Client: The target is translation initiation factor 6 from Thermoproteota: MNIEKINYKGNPNIGVFMFSNDKITLVPKDTDDKILNIVAKVLGSRVLRITLGGMNIVGIFVAGNNKGLLLSPLVREDEYRLIKSSFDGNVAIVKTRFTAVGNVILVNDRAAYVHPDAFDELKNYVKEYLEVEIVEKGTIAEIPTVGSAAYVNNIGGIVHPEASDREIEYLSNLFGVKMDVGTVNFGIGFIRSGLVGNNRGLLVGDRTTGPEIMRISKIFG

The starting design is a 64-residue minibinder: MKIEDMNAVLFFFNKYQGFEPDDSIEEVKKKMLKVVEEAMEKAKEENNKVMYKLLEMVKEDLEK

The predicted pose of the binder on its target:
């Protein structure tokens, strides 16, 4: 699996700004052509320049897998229509108090793991629009924002370094992939803030070190 | 506030920041702006330049 380092306007927290699955990659409207070309090459899906809620922090306002995308309640109608016309799959704007939907849902094509306080609001959206077999709730290392504390696809998953062996085993069984702990951007445990990926490739923030990349490479092959 | 907590605070605890079910989008954005500005002051106090720049970009977007 290809792993490359990038930044967004000098910032290594690329997962705040970008989202990807195997069919589409969402990037800020002001993403320059050089970064867009790297994103397209590594992730191999259609790249769409967009704002969500009029904002460039796109990655946190989306949760999804290859079947569907769940969008923040802050998303505008024209933004929704642009995504709907660009992505071959389910798209829904979620009615929830948790505006940063990408931070509260950890999901691959098999399963979802949802913030405990958001679970009742989101479980039907997740099951219907993301078409997963299993939807469960919980924390990772006592962090309820599980979508920020880990990244998972259909190949593997990387989890906040404070996660216990029991949590890692539980998540591995839930998602049906190998899970292990790691960091991004020189020691950050909020994995999703520094990682944008799909089943073809991974982008990491440019403060991510060689040892961190080695760990990620071992997990995702 | 640690750098990891600032990332989490930025967008994870909407309920924690007093978001209500019937808030308008404008009201939610005003609450987000308040959280962002508070986090910027903490990033400045901690000399966390990377987080400060991230939050500054978010603030600019919220003010559009």
């Amino acid at each position: 699996m290809n792993i490359e380092k990038i930044n967004y306007k000098g910032n290594p927290n690329i997962g705040v700004f970008m989202f990807s699955n195997d069919k589409i990659t969402l990037v800020p409207k002001d993403t320059d052509d050089k970064i867009l070309n790297i994103v397209a090459k590594v992730l191999g899906s259609r790249v769409l320049r967009i704002t969500l809620g009029g904002m460039n922090i796109v990655g946190i306002f989306v949760a999804g897998n290859n079947k569907g995308l769940l969008l923040s309640p802050l998303v505008r109608e024209d933004e929704y229509r642009l995504i709907k016309s660009s992505f071959d799959g389910n798209v829904a704007i979620v009615k929830t108090r948790f505006t940063a939907v990408g931070n509260v849902i950890l999901v691959n094509d098999r399963a979802a793991y949802v913030h405990p306080d958001a679970f009742d609001e989101l479980k039907n959206y997740v099951k219907e629009y993301l078409e997963v077999e299993i939807v469960e709730k919980g924390t990772i290392a006592e962090i309820p924002t599980v979508g920020s504390a880990a990244y998972v696809n259909n190949i593997g998953g990387i989890v906040h370094p404070e996660a216990s062996d029991r949590e890692i085993e539980y998540l591995s069984n839930l998602f049906g992939v190998k899970m292990d702990v790691g960091t991004v951007n020189f020691g950050i445990g909020f994995i999703r803030s520094g990682l944008v990926g799909n089943n073809r490739g991974l982008l990491v923030g440019d403060r991510t070190t060689g040892p961190e990349i080695m760990r990620i490479s071992k997990i995702f092959g | 506030m640690k750098i990891e907590d600032m990332n989490a605070v930025l967008f994870f605890f909407n309920k924690y920041q007093g978001f209500e079910p019937d808030d308008s989008i404008e009201e939610v954005k005003k609450k987000m702006l308040k959280v962002v500005e508070e986090a910027m002051e903490k990033a400045k106090e901690e000399n966390n330049k990377v987080m400060y720049k991230l939050l500054e970009m978010v603030k600019e977007d919220l003010e559009k």

How does it sit?

Consultant: Binder helix 3 supplies most contacts, running across target Tyr8 to Phe17 and Met55 to Ile57. Helix 2 leans on target Leu74, while helix 1 and the following loop reach target Phe98 and Arg97. All structures and binding outcomes here are computed, not measured.

Client: What happens with N14A, K29M and D61N?

Consultant: Predicted affinity falls sharply, with no reliable pose. The original Asn14 touches target Phe98, while Lys29 and Asp61 hydrogen-bond to the backbone of target Gly53 and Asn56. Disturbing those bonds may matter, but the mutations cannot be separated.

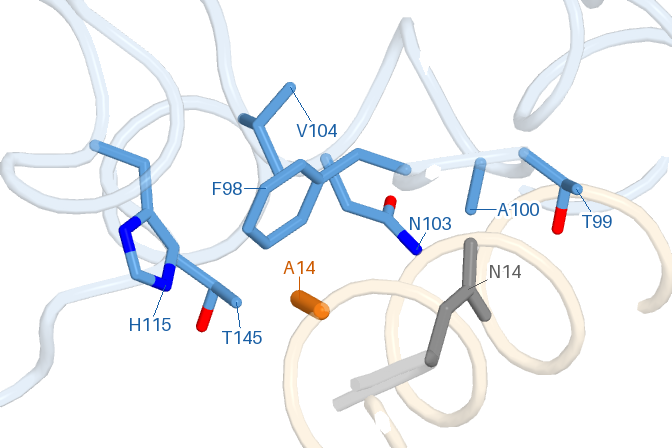
N14A overlaid on the earlier pose near target Phe98, with the old side chain gray, the new orange and target residues blue. Throughout, dashed lines are the polar contacts of just the one model drawn; the discussion ignores those that don't recur across predictions.

Client: And L54V with L62K?

Consultant: They come out far behind in the prediction, again without dependable placement. Leu54 rests against target Asn11, Asn13 and Phe17, and Leu62 against target Met55. Shortening one and charging the other probably spoils hydrophobic contact.

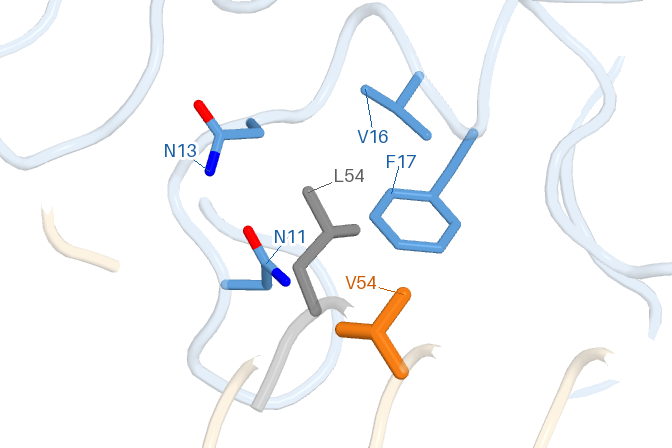
L54V beside target Asn11, Asn13, Val16 and Phe17.

Client: What about F12S, N14Q and D61R?

Consultant: The complex is predicted to be greatly destabilized, its geometry uncertain. Arginine reverses Asp61's charge beside target Asn56. Phe12 has no steady target contact, though it might support the binder's fold.

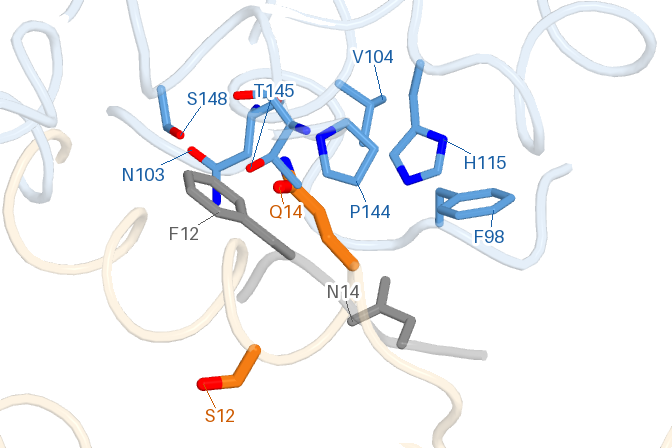
N14Q and F12S overlaid on the earlier pose near target Phe98 and Asn103.

Client: How do L10E and E20D fare?

Consultant: Predicted affinity rises greatly, making this the working design. Glu10 lies against target Phe190, where leucine had no steady contact; loop position 20 still only grazes target Arg97. The pose shifts, bringing binder Phe13 against target Val16, Ser148 and Phe190. That aromatic contact may explain the gain, though neither mutation is isolated.

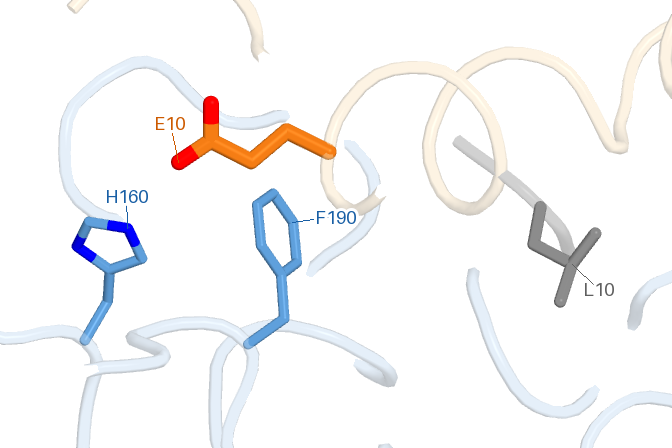
L10E near target His160 and Phe190, with the old binder overlaid on the new pose.

Client: Next, N14R and F19R?

Consultant: This variant is predicted to bind much more weakly. Arg14 loses asparagine's faint contacts, and Arg19 trades a backbone hydrogen bond with target Arg97 for contact with target Thr99. The pose moves and binder Phe13 leaves target Phe190, possibly the real cost.

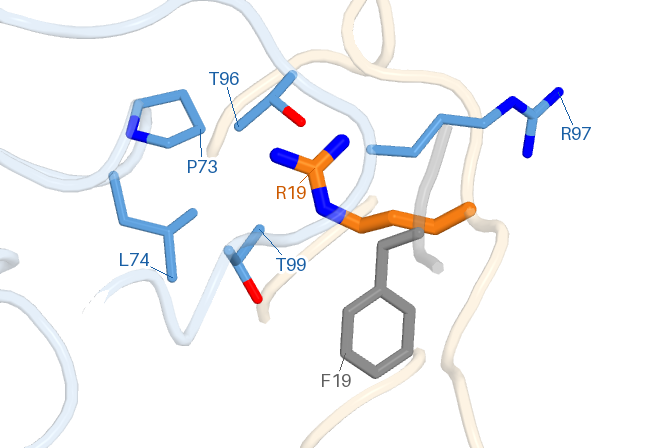
F19R near target Arg97 and Thr99.

Client: What do K29I and L62F do?

Consultant: Predicted affinity drops steeply. Ile29 removes a positive charge near target Arg76 but makes no steady contact, and Phe62 meets target Met55 as leucine does. The contacts leave this loss unexplained.

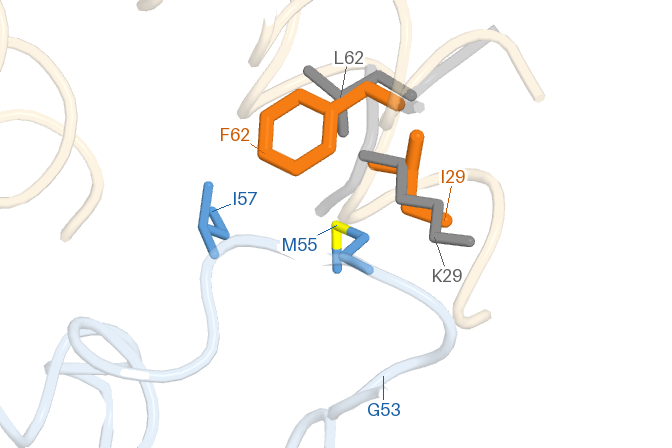
L62F and K29I near target Gly53, Met55 and Ile57.

Client: And V9T with Y16T?

Consultant: They are predicted to stabilize the complex, and both carry forward. Position 9 moves from target Ile188 to Phe190. Thr16 gives up tyrosine's contacts with target Ile57 and Ile60 and hydrogen-bonds to target Asn103, suggesting a small polar group suits this spot. Binder Asp22 also gains a salt bridge with target Lys95.

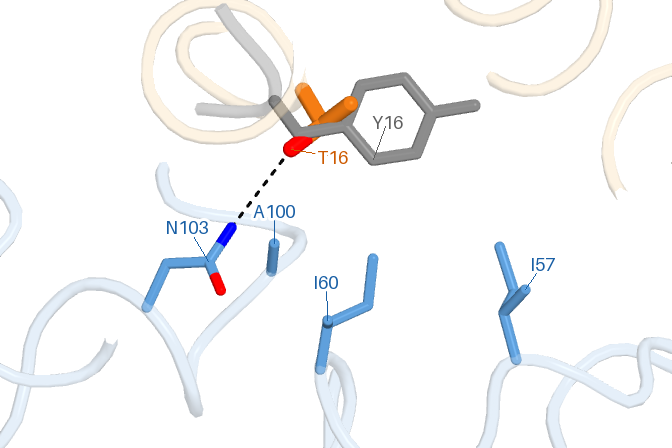
Y16T among target Ile57, Ile60, Ala100 and Asn103.

Client: What of T9Q, N14R and Q17G?

Consultant: They come out ahead in the prediction and join the working design. Gln9 returns to target Ile188, Arg14 settles against target Ile143, and Gly17 gives up contact with target Phe98. Thr16 loses its bond to target Asn103, but the binder backbone gains bonds from Phe13 to target Thr145 and Ser148, and from Lys15 to target Asn103. Glycine's flexibility may allow that fit. N14R also appeared in a losing round, so context seems to matter.

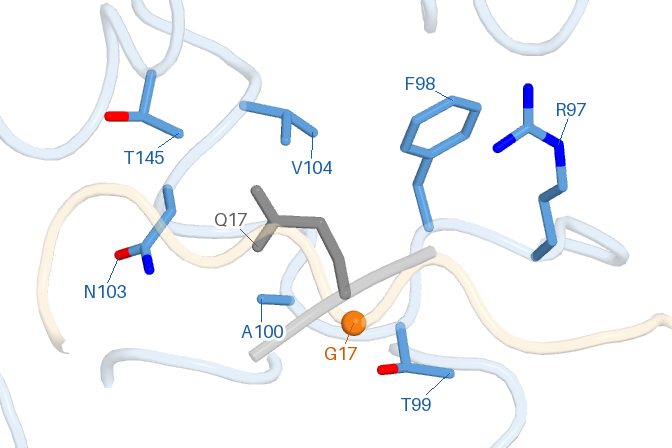
Q17G near target Arg97, Phe98 and Thr99.

Client: How about F11I and F19R?

Consultant: Predicted affinity holds about level, so the working design stays. Neither residue at 11 engages the target steadily. Arg19 keeps the backbone bond to target Arg97, and binder Gly17 gains bonds to target Thr99, perhaps offsetting those lost from binder Phe13 and Lys15.

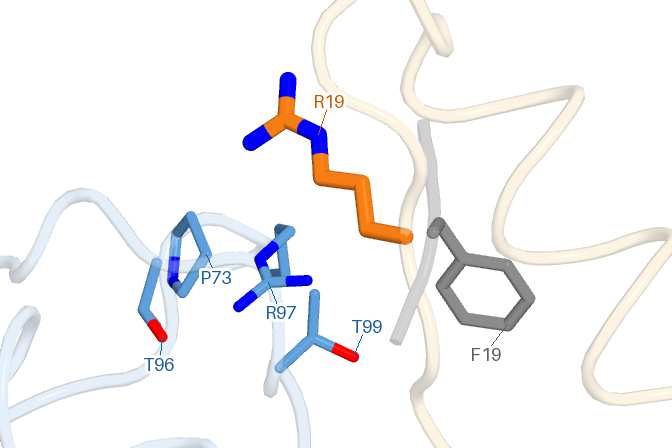
F19R beside target Thr96, Arg97 and Thr99.

Client: And F13V with F19Y?

Consultant: The pair is predicted to bind more weakly. Val13 still touches target Phe190 but loses target Val16 and Ser193, while Tyr19 retains its backbone bond. Valine probably fills the ring's space poorly.

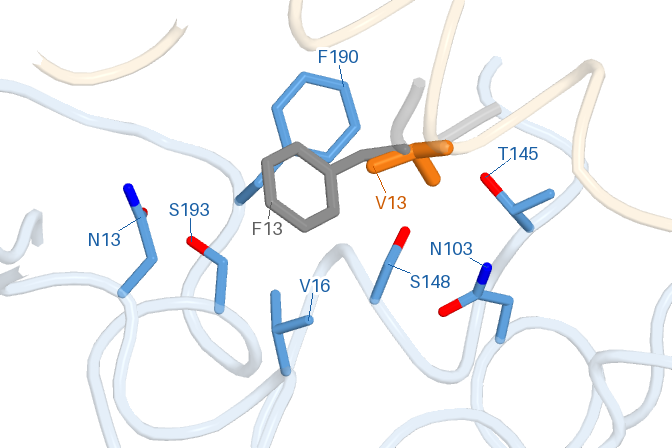
F13V among target Val16, Ser148, Phe190 and Ser193.

Client: What follows from R14N and F19K?

Consultant: A large fall in predicted affinity. Asn14 loses target Ile143, and Lys19 only brushes target Arg97. Backbone bonds from binder Phe13, Lys15 and Thr16 also disappear, suggesting the whole segment loosens.

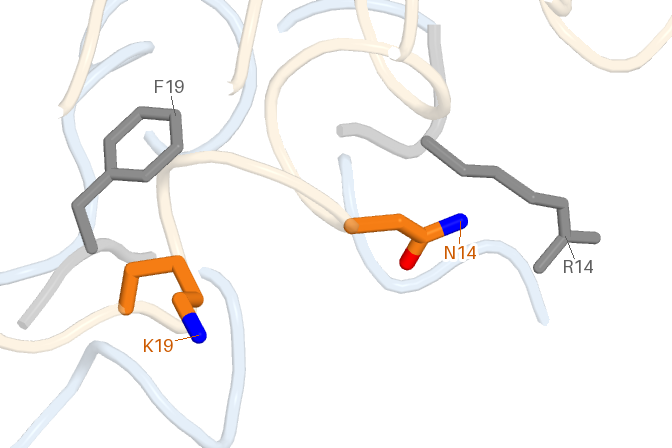
R14N and F19K, with the old binder overlaid on the new pose and no target residue near enough to draw.

Client: Now E10M, V28I and L62F?

Consultant: These are predicted to destabilize the complex strongly. Each keeps its target partner: Phe190, Leu74 and Met55, respectively. Binder Met32 moves from target Met55 to Phe61, perhaps through crowding, but the contacts give no clear cause.

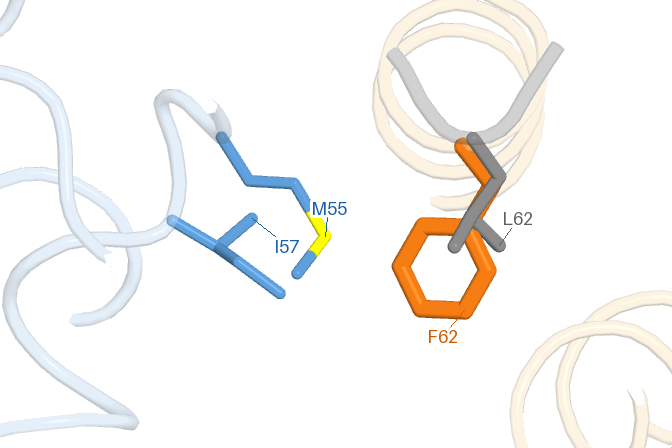
L62F beside target Met55 and Ile57.

Client: What about F13K and M51F?

Consultant: They land far behind in the prediction, with no trustworthy pose. Met51 only skims target Asn13, whereas Phe13 nestles against target Val16 and Phe190, where a charged lysine would plausibly be unwelcome.

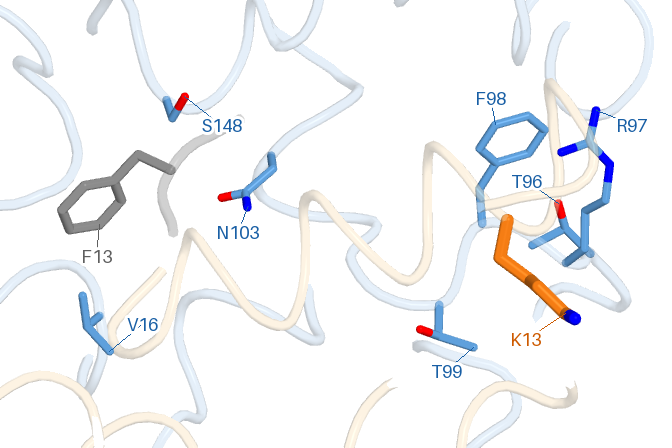
F13K overlaid on the earlier pose near target Val16, Asn103 and Ser148.

Client: And F13I, K15W and K29V?

Consultant: Binding is predicted to be much weaker. Ile13 keeps target Phe190 and Ser193 but loses target Val16. Trp15 adds contacts with target Ile60 and Phe61, and Val29 makes none steadily. Added hydrophobic surface apparently fails to compensate.

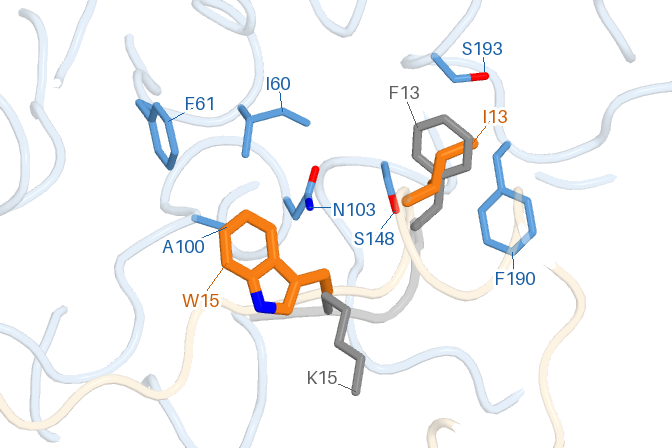
F13I and K15W near target Ile60, Phe61, Phe190 and Ser193.

Client: How do T16K and D61E compare?

Consultant: Predicted affinity falls a long way. Lys16 touches more residues but loses threonine's backbone pairing with target Thr99. Glu61 keeps the bond to target Asn56's backbone but loses the one to its side chain. Both longer residues may misalign short polar contacts.

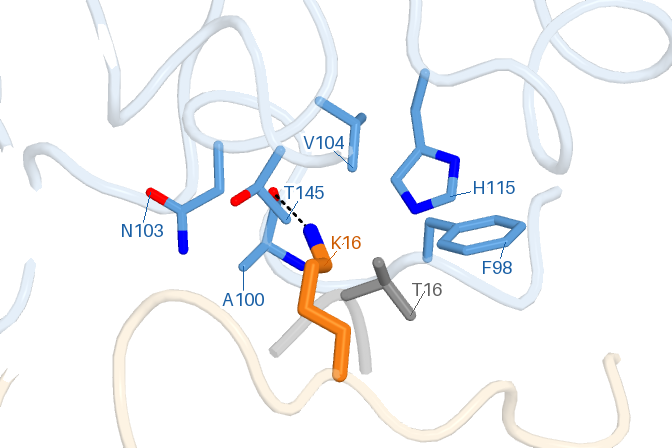
T16K among target Phe98, Ala100, Asn103 and Val104.

Client: And M57L with D61W?

Consultant: The prediction puts them far behind. Leu57 preserves methionine's contacts with target Tyr8, Lys9 and Phe17. Trp61 reaches target Thr51 but forfeits both of aspartate's hydrogen bonds to target Asn56, the likelier cost.

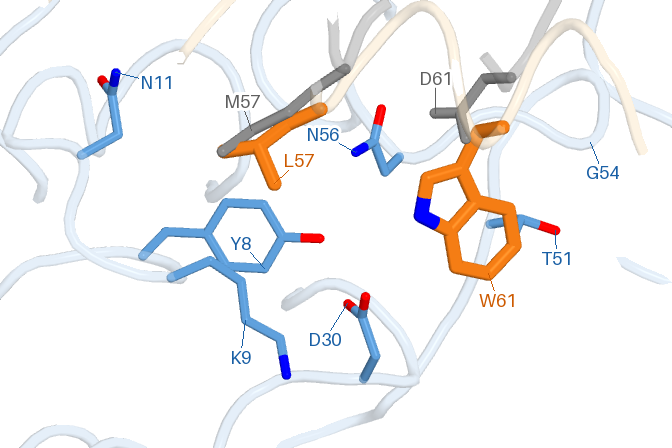
D61W and M57L near target Tyr8, Lys9, Thr51 and Asn56.

Client: What do Q9E, F13A and R14Y give?

Consultant: Much weaker predicted binding and no credible placement. The replaced residues contact target Ile188, Phe190 and Ile143, respectively, and alanine would probably leave the ring's space empty.

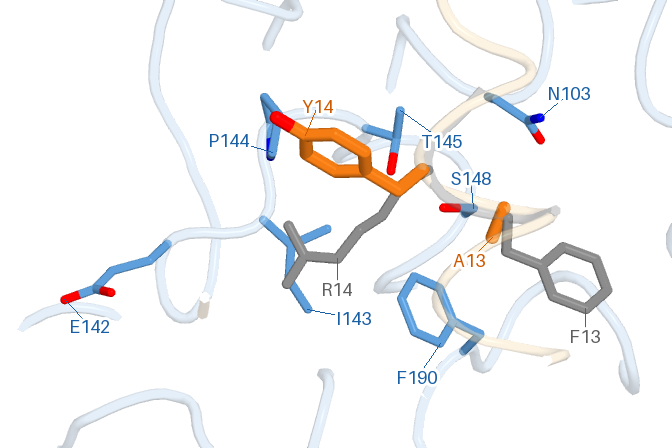
F13A and R14Y near target Ile143, Ser148 and Phe190.

Client: And F12Q, G17A and F19L?

Consultant: They are predicted to destabilize the complex severely, leaving the pose unresolved. Phe12 and Gly17 hardly meet the target, and Phe19 bonds to target Arg97 through its backbone, so the damage may be to the binder's own shape.

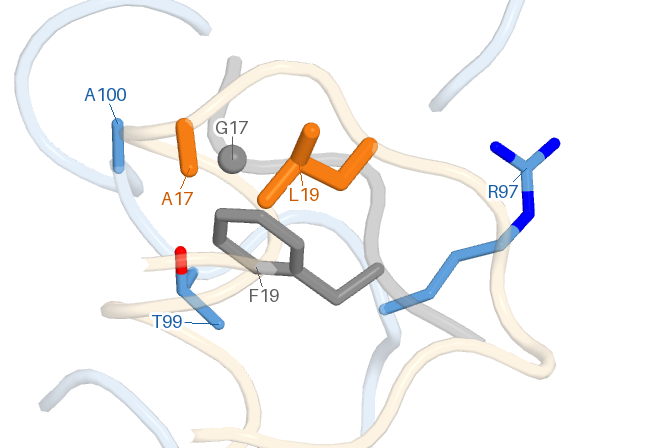
G17A and F19L overlaid on the earlier pose near target Arg97, Thr99 and Ala100.

Client: Which design is best overall?

Consultant: The one from round eight, far ahead of the start in the prediction and with a confidently modelled interface. It carries V9Q, L10E, N14R, Y16T, Q17G and E20D: MKIEDMNAQEFFFRKTGGFDPDDSIEEVKKKMLKVVEEAMEKAKEENNKVMYKLLEMVKEDLEK

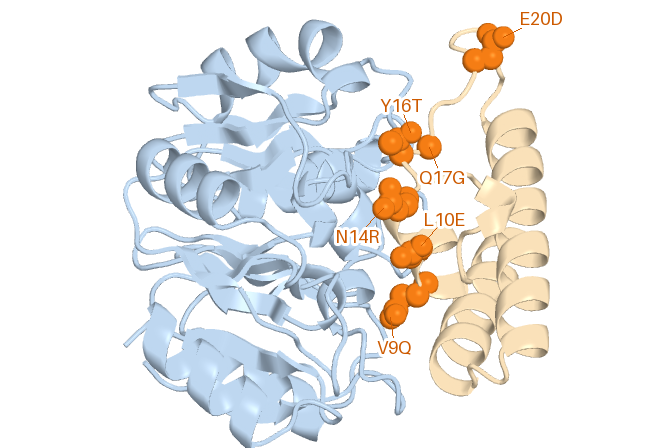
The final complex, with the target pale blue, the binder pale orange and side chains differing from the start as orange spheres.

Client: What does this target want from a binder?

Consultant: The predictions favor aromatic Phe13 against target Val16 and Phe190, flanked by the long polar side chains Gln9, Glu10 and Arg14. They favor a loop with small Thr16 and Gly17, its backbone bonding to target Arg97, Thr99, Ala100 and Asn103. Hydrophobic Ile25 and Val28 cover target Leu74, Leu54 and Met57 meet target Phe17, and Leu62 meets target Met55, while short, acidic Asp61 bonds to target Asn56.

They disfavor smaller or charged residues at binder position 13, bulk or charge at 62, and replacing Asp61. Hydrophobic replacements for Lys29 also appear only in losing variants, despite its unfavorable charge near target Arg76. Every round combines mutations, so these preferences remain inferences.